The target is the ribonuclease P protein component from Candidatus Onthousia.

Target sequence: MNKKYIVKESRVFDEVIESGKKIKNYNFVIFYKEKKDSPTKYGITVPKKVGKAHIRNNLKRKVRAIIRNYNKNYEKNYNCIIIIRNSCLNLSYQELSSSLQYLLDKIK

Starting nanobody (both chains numbered sequentially): QVQLVESGGALVQPGGSLRLSCAASGFTVSTYDMRWYRQAPGKEREWVAGMYPVIDGTSYEDSVKGRFTISRDDARNTVYLQMNSLKPEDTAVYYCNVKYSREYWGQGTQVTVSS

Predicted complex (target, then binder):
């Protein structure tokens, strides 16, 4: 995923989680907060309880690929923090993709 | 080659109904996320509805929820948007969309809601 689409700063991560809007399903929690500048940026995290580091990194890699292909301009610009839940361990890539895009489409 | 062809757009009075069709070729609608978008004059294209077969889900933009229904006919490889209780603000060009190998769009179908 191109660096211009990545939430890099931990302060931004914390701000979005603390004060952003929240949407979720069984597989993901997304916090998002409007910002002035383009483009929309994404941060991805997997709680340590989900699995070992290589498992968590594999999930992050899959989610990054989904977002890269999704990479759609919203009418507004956001910082989005995507939290990958434990249920994602049992999903195919296509299931991950559809479940994530279901939530991403609702962000307005 | 992937192709999406929208049809069914028309001029209707407020409160009327239309069904839009999106005929797909080059992929199977039953296995990929399909979406309707619309673009009103002078505005950016906006998402309207989505269909997510793998999770057996559908989703709608708030202003159309309860009025619009997305569905599919797997035998015809076609996605529909049933639009009821149409309002002047629904006036737009309607596009269907898929993210298959890359993002694909139809050419759109015009819906005009006016008395």
């Amino acid at each position: 995923m191109n660096k211009k689409y990545i939430v890099k700063e931990s302060r931004v991560f914390d701000e979005v989680i603390e004060s952003g809007k929240k949407i979720k399903n069984y597989n993901f929690v997304i916090f998002y907060k409007e910002k002035k500048d383009s483009p929309t940026k994404y941060g991805i995290t997997v709680p340590k309880k989900v699995g070992k580091a290589h498992i968590r990194n594999n999930l992050k890699r899959k989610v990054r690929a989904i977002i890269r292909n999704y990479n759609k301009n919203y009418e507004k610009n956001y910082n989005c923090i995507i939290i990958i839940r434990n249920s994602c361990l049992n999903l195919s890539y296509q299931e991950l993709s559809s479940s994530l895009q279901y939530l991403l489409d609702k962000i307005k | 080659q992937v192709q999406l062809v929208e049809s069914g757009g028309a001029l209707v009075q407020p409160g009327g109904s239309l069904r839009l069709s999106c005929a797909a070729s080059g992929f199977t609608v039953s296995t990929y996320d399909m979406r309707w978008y619309r673009q009103a004059p002078g505005k950016e294209r906006e998402w309207v509805a989505g269909m997510y077969p793998v999770i057996d889900g559908t989703s709608y933009e708030d202003s159309v929820k309860g009025r619009f229904t997305i569905s599919r006919d797997d035998a015809r490889n076609t996605v529909y948007l049933q639009m009821n209780s149409l309002k002047p603000e629904d006036t737009a060009v309607y596009y269907c969309n898929v993210k298959y190998s890359r993002e694909y769009w139809g050419q759109g179908t015009q819906v005009t809601v006016s008395s």

No experimental measurements are used; all structures and binding effects are computational predictions.

## Mutant 1: V29->I/D33->N/V54->I

In the starting design, the first template, V29 has no persistent target contact, D33 hydrogen-bonds to target S98, and V54 lies against target Q94 and E95. The modelled interface deteriorates sharply. I29 stays unengaged, N33 hydrogen-bonds to target S98 and Q101, and I54 meets E95 and S98. Binder T31 loses its backbone hydrogen bond to target Q94. No single mutation can be assigned the loss.

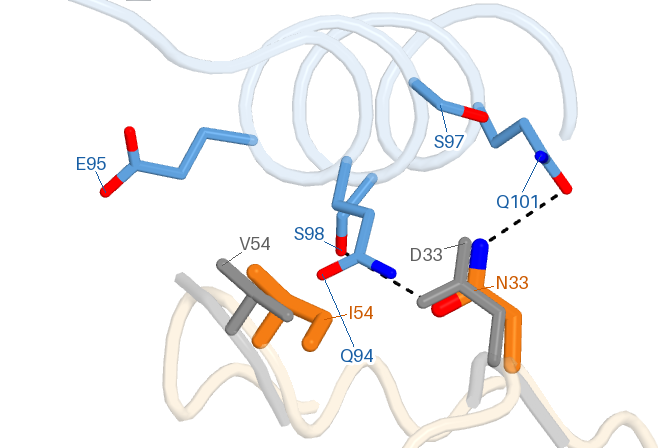
V54->I and D33->N near target Q94, E95, S98 and Q101, with old side chains gray, new ones orange and target residues blue. These views use one predicted model apiece and draw its polar contacts as dashes; only those that persist from model to model count as bonds in the text.

## Mutant 2: R35->W

R35 in CDR1 forms a salt bridge with target D105 and a hydrogen bond with Q101. Tryptophan is strongly disfavored by the calculation, which yields no reliable binding mode. A rigid, uncharged ring cannot replace the salt bridge and may also crowd the site.

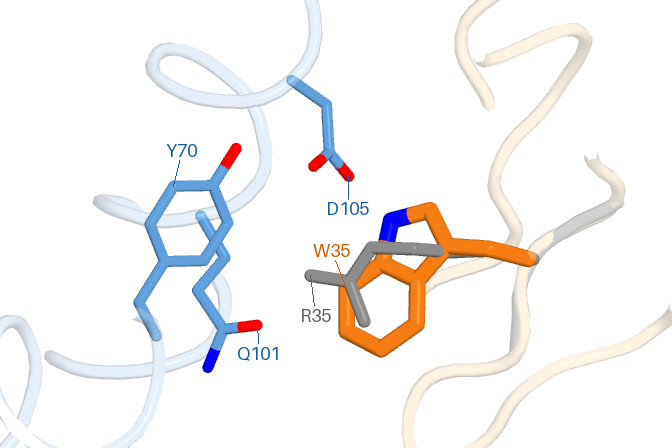
R35->W, laid onto the template's pose, with target Y70, Q101 and D105.

## Mutant 3: D33->G

This mutation removes the CDR1 side chain that rests against target S98 and hydrogen-bonds to it. It is predicted to be highly deleterious, and the complex cannot be modelled with confidence. Both the missing carboxylate and a more flexible backbone could contribute.

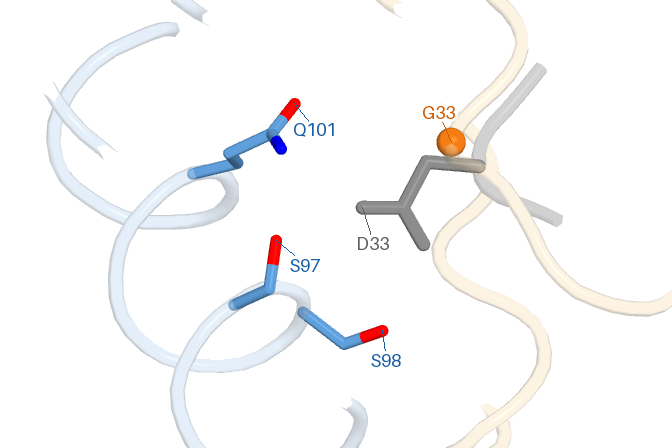
D33->G with target S97, S98 and Q101.

## Mutant 4: D33->S

Serine puts a short hydroxyl side chain in place of the same partner of target S98. The mutant is predicted to bind much worse. S33 only grazes target S98 and Q101, and the T31 bond to target Q94 disappears, while binder Y52 and V54 gain contacts. Polarity alone seems insufficient without aspartate's reach or charge.

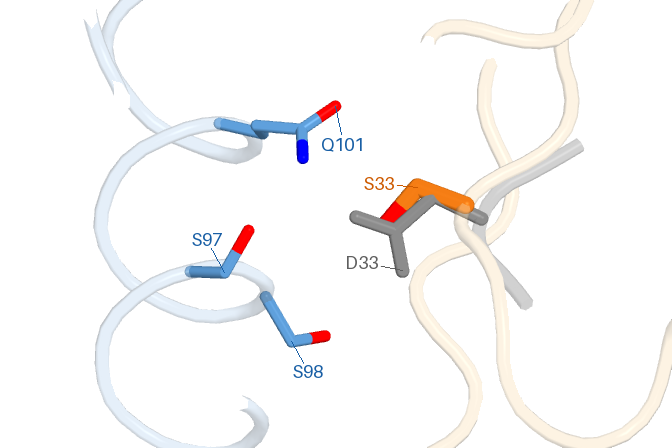
D33->S with target S97, S98 and Q101.

## Mutant 5: V54->Y

V54 in CDR2 sits against the helical target residues Q94 and E95. With tyrosine, the modelled interface improves, and this mutant becomes the template. Y54 keeps the same partners, and its ring probably covers more of their side chains. The T31 bond to target Q94 is lost here too, so it appears dispensable.

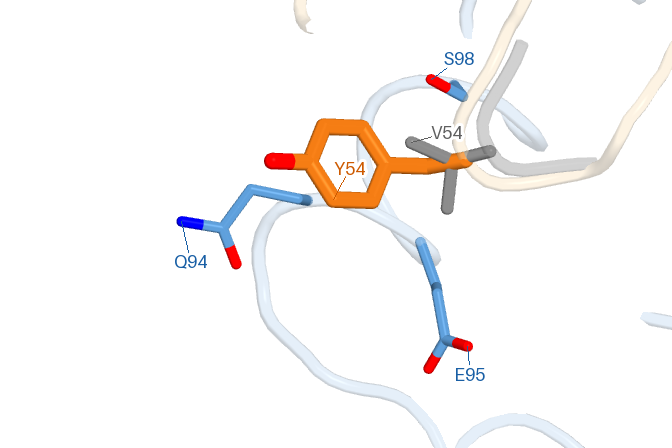
V54->Y with target Q94, E95 and S98.

## Mutant 6: K99->I

K99 in CDR3 contacts target Y70 and hydrogen-bonds to its backbone. Isoleucine is expected to enhance affinity and is carried forward. I99 touches target Y70 and K72, and binder N97 gains a hydrogen bond to K72. Removing a positive charge may let that target lysine approach, although it also comes close to the like-charged binder R35.

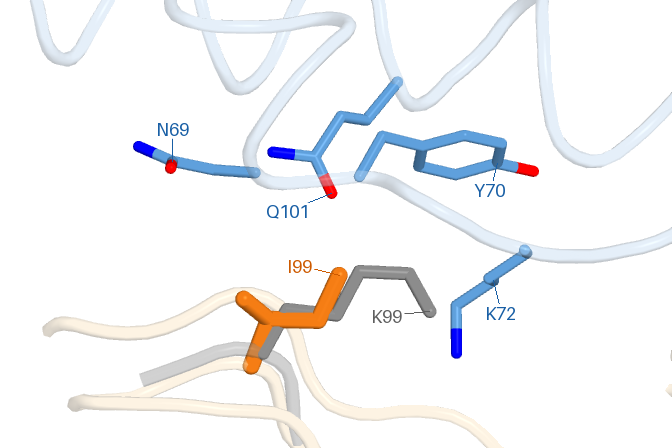
K99->I with target N69, Y70, K72 and Q101.

## Mutant 7: G57->I

G57 in CDR2 makes no lasting contact with the target. The mutation is predicted to be neutral, and the template is unchanged. I57 reaches target Y102, which binder Y52 and I55 already cover, so further nonpolar contact may add little.

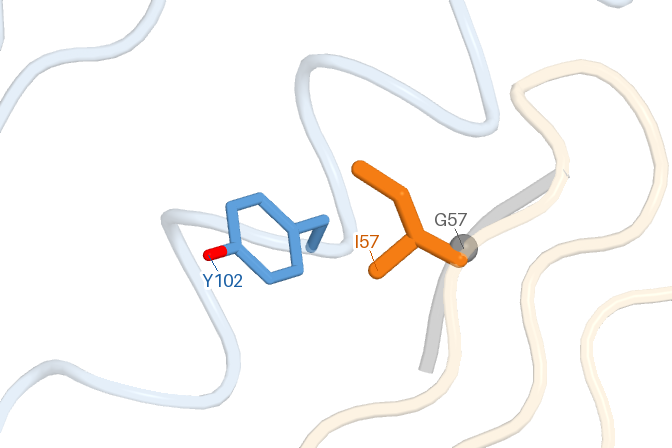
G57->I with target Y102.

## Mutant 8: P53->V/Y100->L/E103->N

P53 in CDR2 and Y100 in CDR3 lack stable target contacts, whereas E103 in CDR3 forms a salt bridge with target K72. Predicted binding is essentially unchanged, and the mutations are not kept. V53 brushes target S98, L100 remains unengaged, and N103 contacts K72 and hydrogen-bonds to the Y70 backbone. Binder Y37 and the Y54 backbone gain hydrogen bonds to target K72 and S98, respectively. These bonds may offset the lost salt bridge.

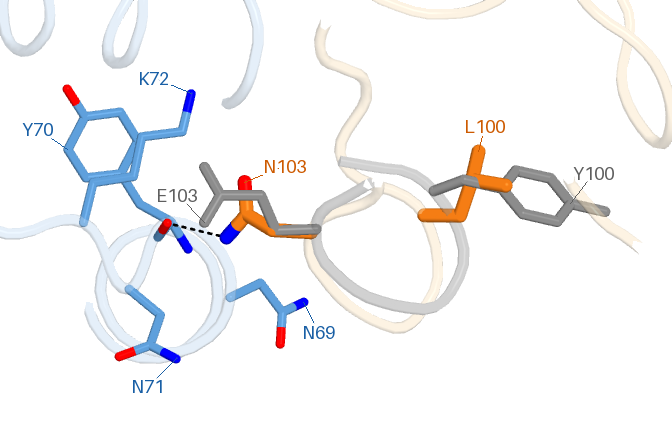
E103->N and Y100->L with target N69, Y70, N71 and K72.

## Mutant 9: P53->I/Y54->V/I99->K

P53 is unengaged, Y54 covers target Q94 and E95, and I99 meets target Y70 and K72. The combination is expected to reduce affinity greatly, and no credible complex emerges. Two favorable mutations are reversed, leaving only I53 different from the starting design. The failure to dock suggests that isoleucine also fits that background poorly.

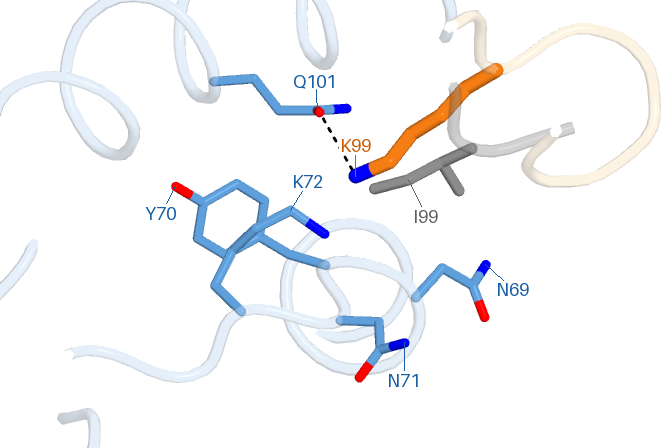
I99->K with target N69, Y70, N71, K72 and Q101.

## Mutant 10: P53->V/G57->I/E103->N

Neither P53 nor G57 holds a target contact, and E103 pairs with target K72. The calculation favors this set, which becomes the template. V53 skims target S98, I57 meets Y102, and N103 hydrogen-bonds to K72 and the backbones of Y70 and N71. The binder's Y54 backbone bonds to target S98, and framework W105 contacts target K72 as R35 and I99 stop lying against it.

An amide can donate hydrogen bonds as well as accept them, which may suit this stretch of target backbone. However, all three mutations have appeared in neutral mutants, so none can be credited individually.

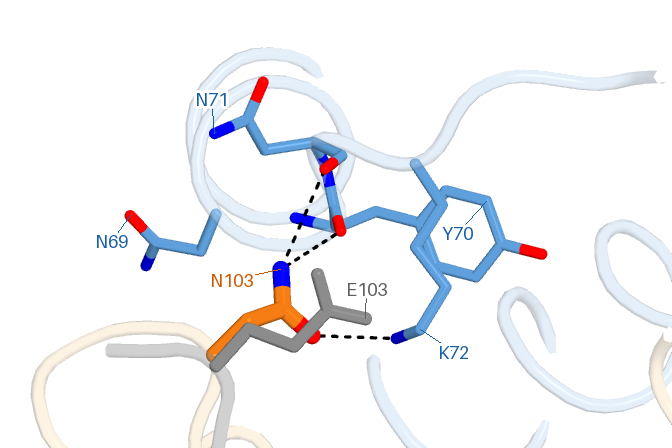
E103->N with target N69, Y70, N71 and K72.

## Mutant 11: D33->N/Y54->V/N103->E

D33 and the Y54 backbone hydrogen-bond to target S98, the Y54 ring covers Q94 and E95, and N103 bonds to target residues 70 to 72. Much worse binding is predicted. N33 bonds to target S98 and Q101, V54 loses Q94, and E103 regains the K72 salt bridge but gives up the backbone bonds. The effects cannot be separated, although both mutants carrying N33 fare poorly despite its hydrogen bonds.

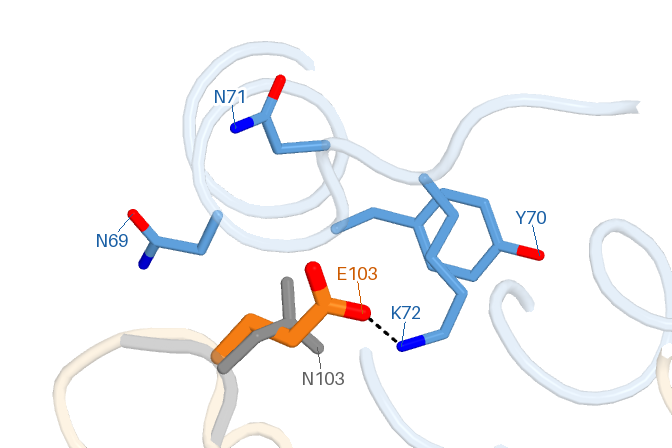
N103->E with target N69, Y70, N71 and K72.

## Mutant 12: I55->P

I55 in CDR2 nestles against target S98, S99 and Y102. Proline is predicted to be deleterious. P55 makes no sustained target contact, binder Y54 shifts from target Q94 toward L91, and binder N97 loses its bond to target K72. Proline probably leaves the helix surface uncovered and alters the loop, which new backbone bonds from binder T31 and V53 do not offset.

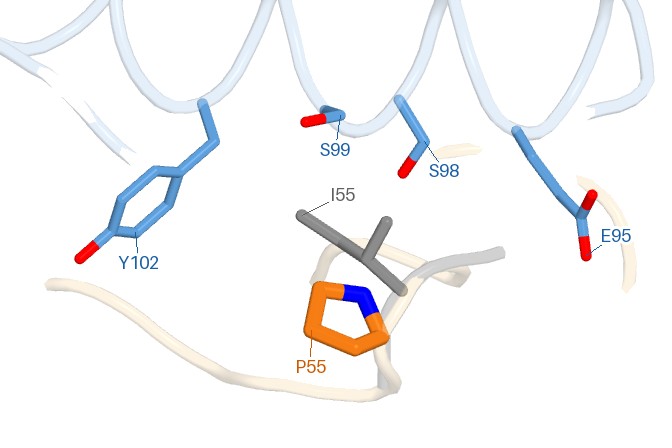
I55->P with target E95, S98, S99 and Y102.

## Mutant 13: R35->Y/I55->V/I99->F

R35 engages target Q101 and D105, I55 covers S98, S99 and Y102, and I99 rests on N69 and Y70. The mutant is heavily disfavored by the calculation and has no dependable docked structure. Loss of the R35 salt bridge is a plausible cause, as with tryptophan, but the smaller V55 and bulkier F99 may contribute.

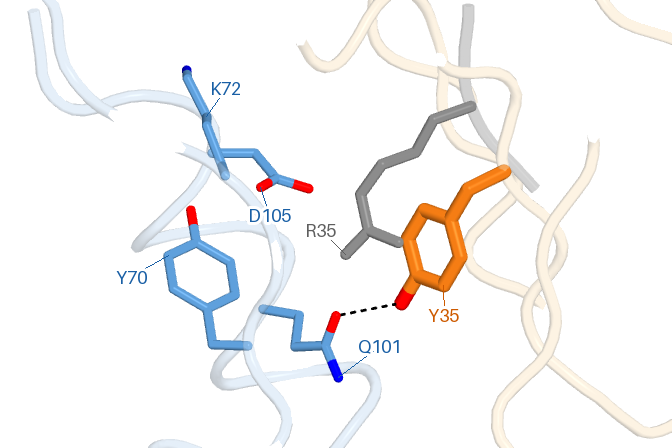
R35->Y with target Y70, K72, Q101 and D105.

## Mutant 14: S59->A

S59 in CDR2 touches target Y102 without a hydrogen bond. The calculation shows no appreciable change, so the template retains serine. A59 keeps the contact, suggesting that the hydroxyl matters little. Binder Y37 gains hydrogen bonds to target K72 and D105, while N103 loses its bond to K72.

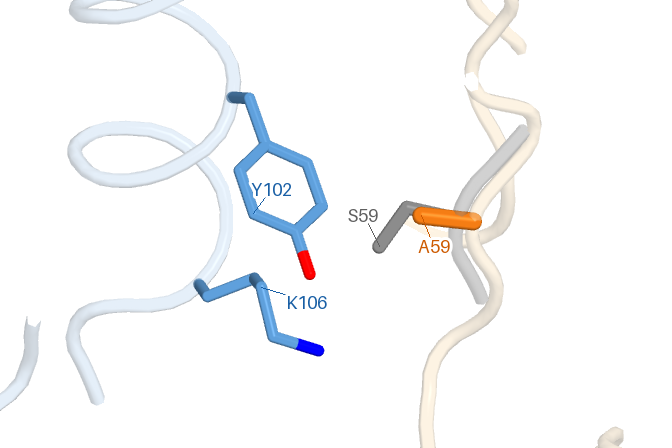
S59->A with target Y102 and K106.

## Mutant 15: D33->A

Alanine trims the hydrogen-bonding partner of target S98 to a methyl group. The modelled interface deteriorates. A33 still touches target S98 but offers no side-chain hydrogen bond, and binder R35 lies less closely against target Q101 and D105. New contacts from binder Y32, V53 and Y54 do not compensate. The aspartate may help position R35 through its charge, which would also fit the glycine, serine and asparagine results.

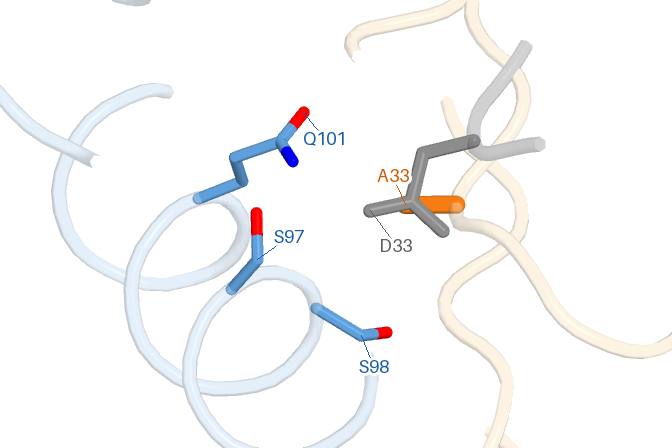
D33->A with target S97, S98 and Q101.

## Mutant 16: Y52->S

Y52 in CDR2 spans target Q101, Y102 and D105 and hydrogen-bonds to D105. Serine is expected to reduce affinity substantially. S52 bonds to target S98 instead, and framework Y37 and W47 lose contact with target K72 and K106, respectively. The ring probably both fills the center of the interface and delivers its hydroxyl to target D105, neither of which serine can do.

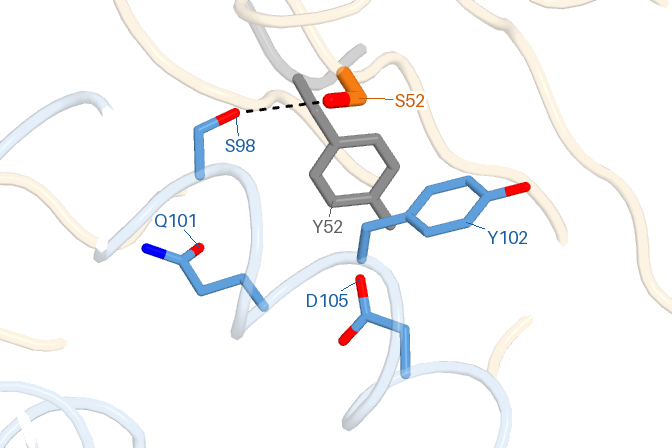
Y52->S with target S98, Q101, Y102 and D105.

## Final design and target preferences

The best design is mutant 10, which carries P53->V/V54->Y/G57->I/K99->I/E103->N. Its interface is modelled with confidence, and it is predicted to bind far better than the starting nanobody.

Final sequence: QVQLVESGGALVQPGGSLRLSCAASGFTVSTYDMRWYRQAPGKEREWVAGMYVYIDITSYEDSVKGRFTISRDDARNTVYLQMNSLKPEDTAVYYCNVIYSRNYWGQGTQVTVSS

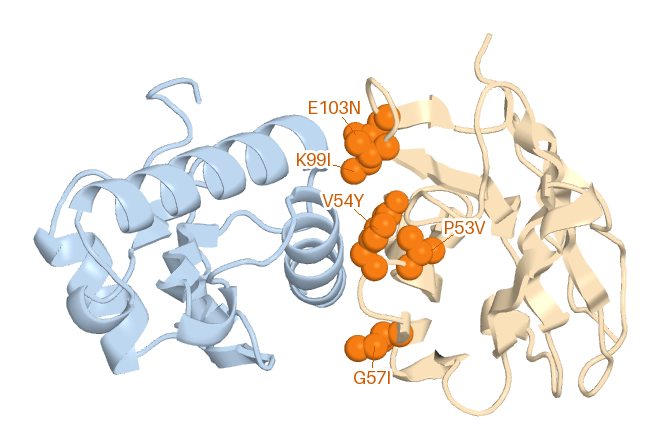
The final complex, with the target pale blue, the binder pale orange and side chains that differ from the start as orange spheres.

Along the target helix from Q94 to K106, the predictions favor aspartate at binder position 33 facing S98, arginine at 35 pairing with D105, and tyrosine at 52 spanning Q101, Y102 and D105. They also favor tyrosine at 54 over target Q94 and E95, and isoleucine at 55 against S98, S99 and Y102. Framework W47 and E61 extend the interface to target K106 and K108, although neither is varied.

Near target N69 to K72, the calculation prefers isoleucine to lysine at binder position 99. Asparagine at 103 is favored only together with V53 and I57, while position 59 accepts serine or alanine. The predictions argue against small or uncharged replacements for binder D33, aromatic residues at 35, proline at 55 and loss of the ring at 52.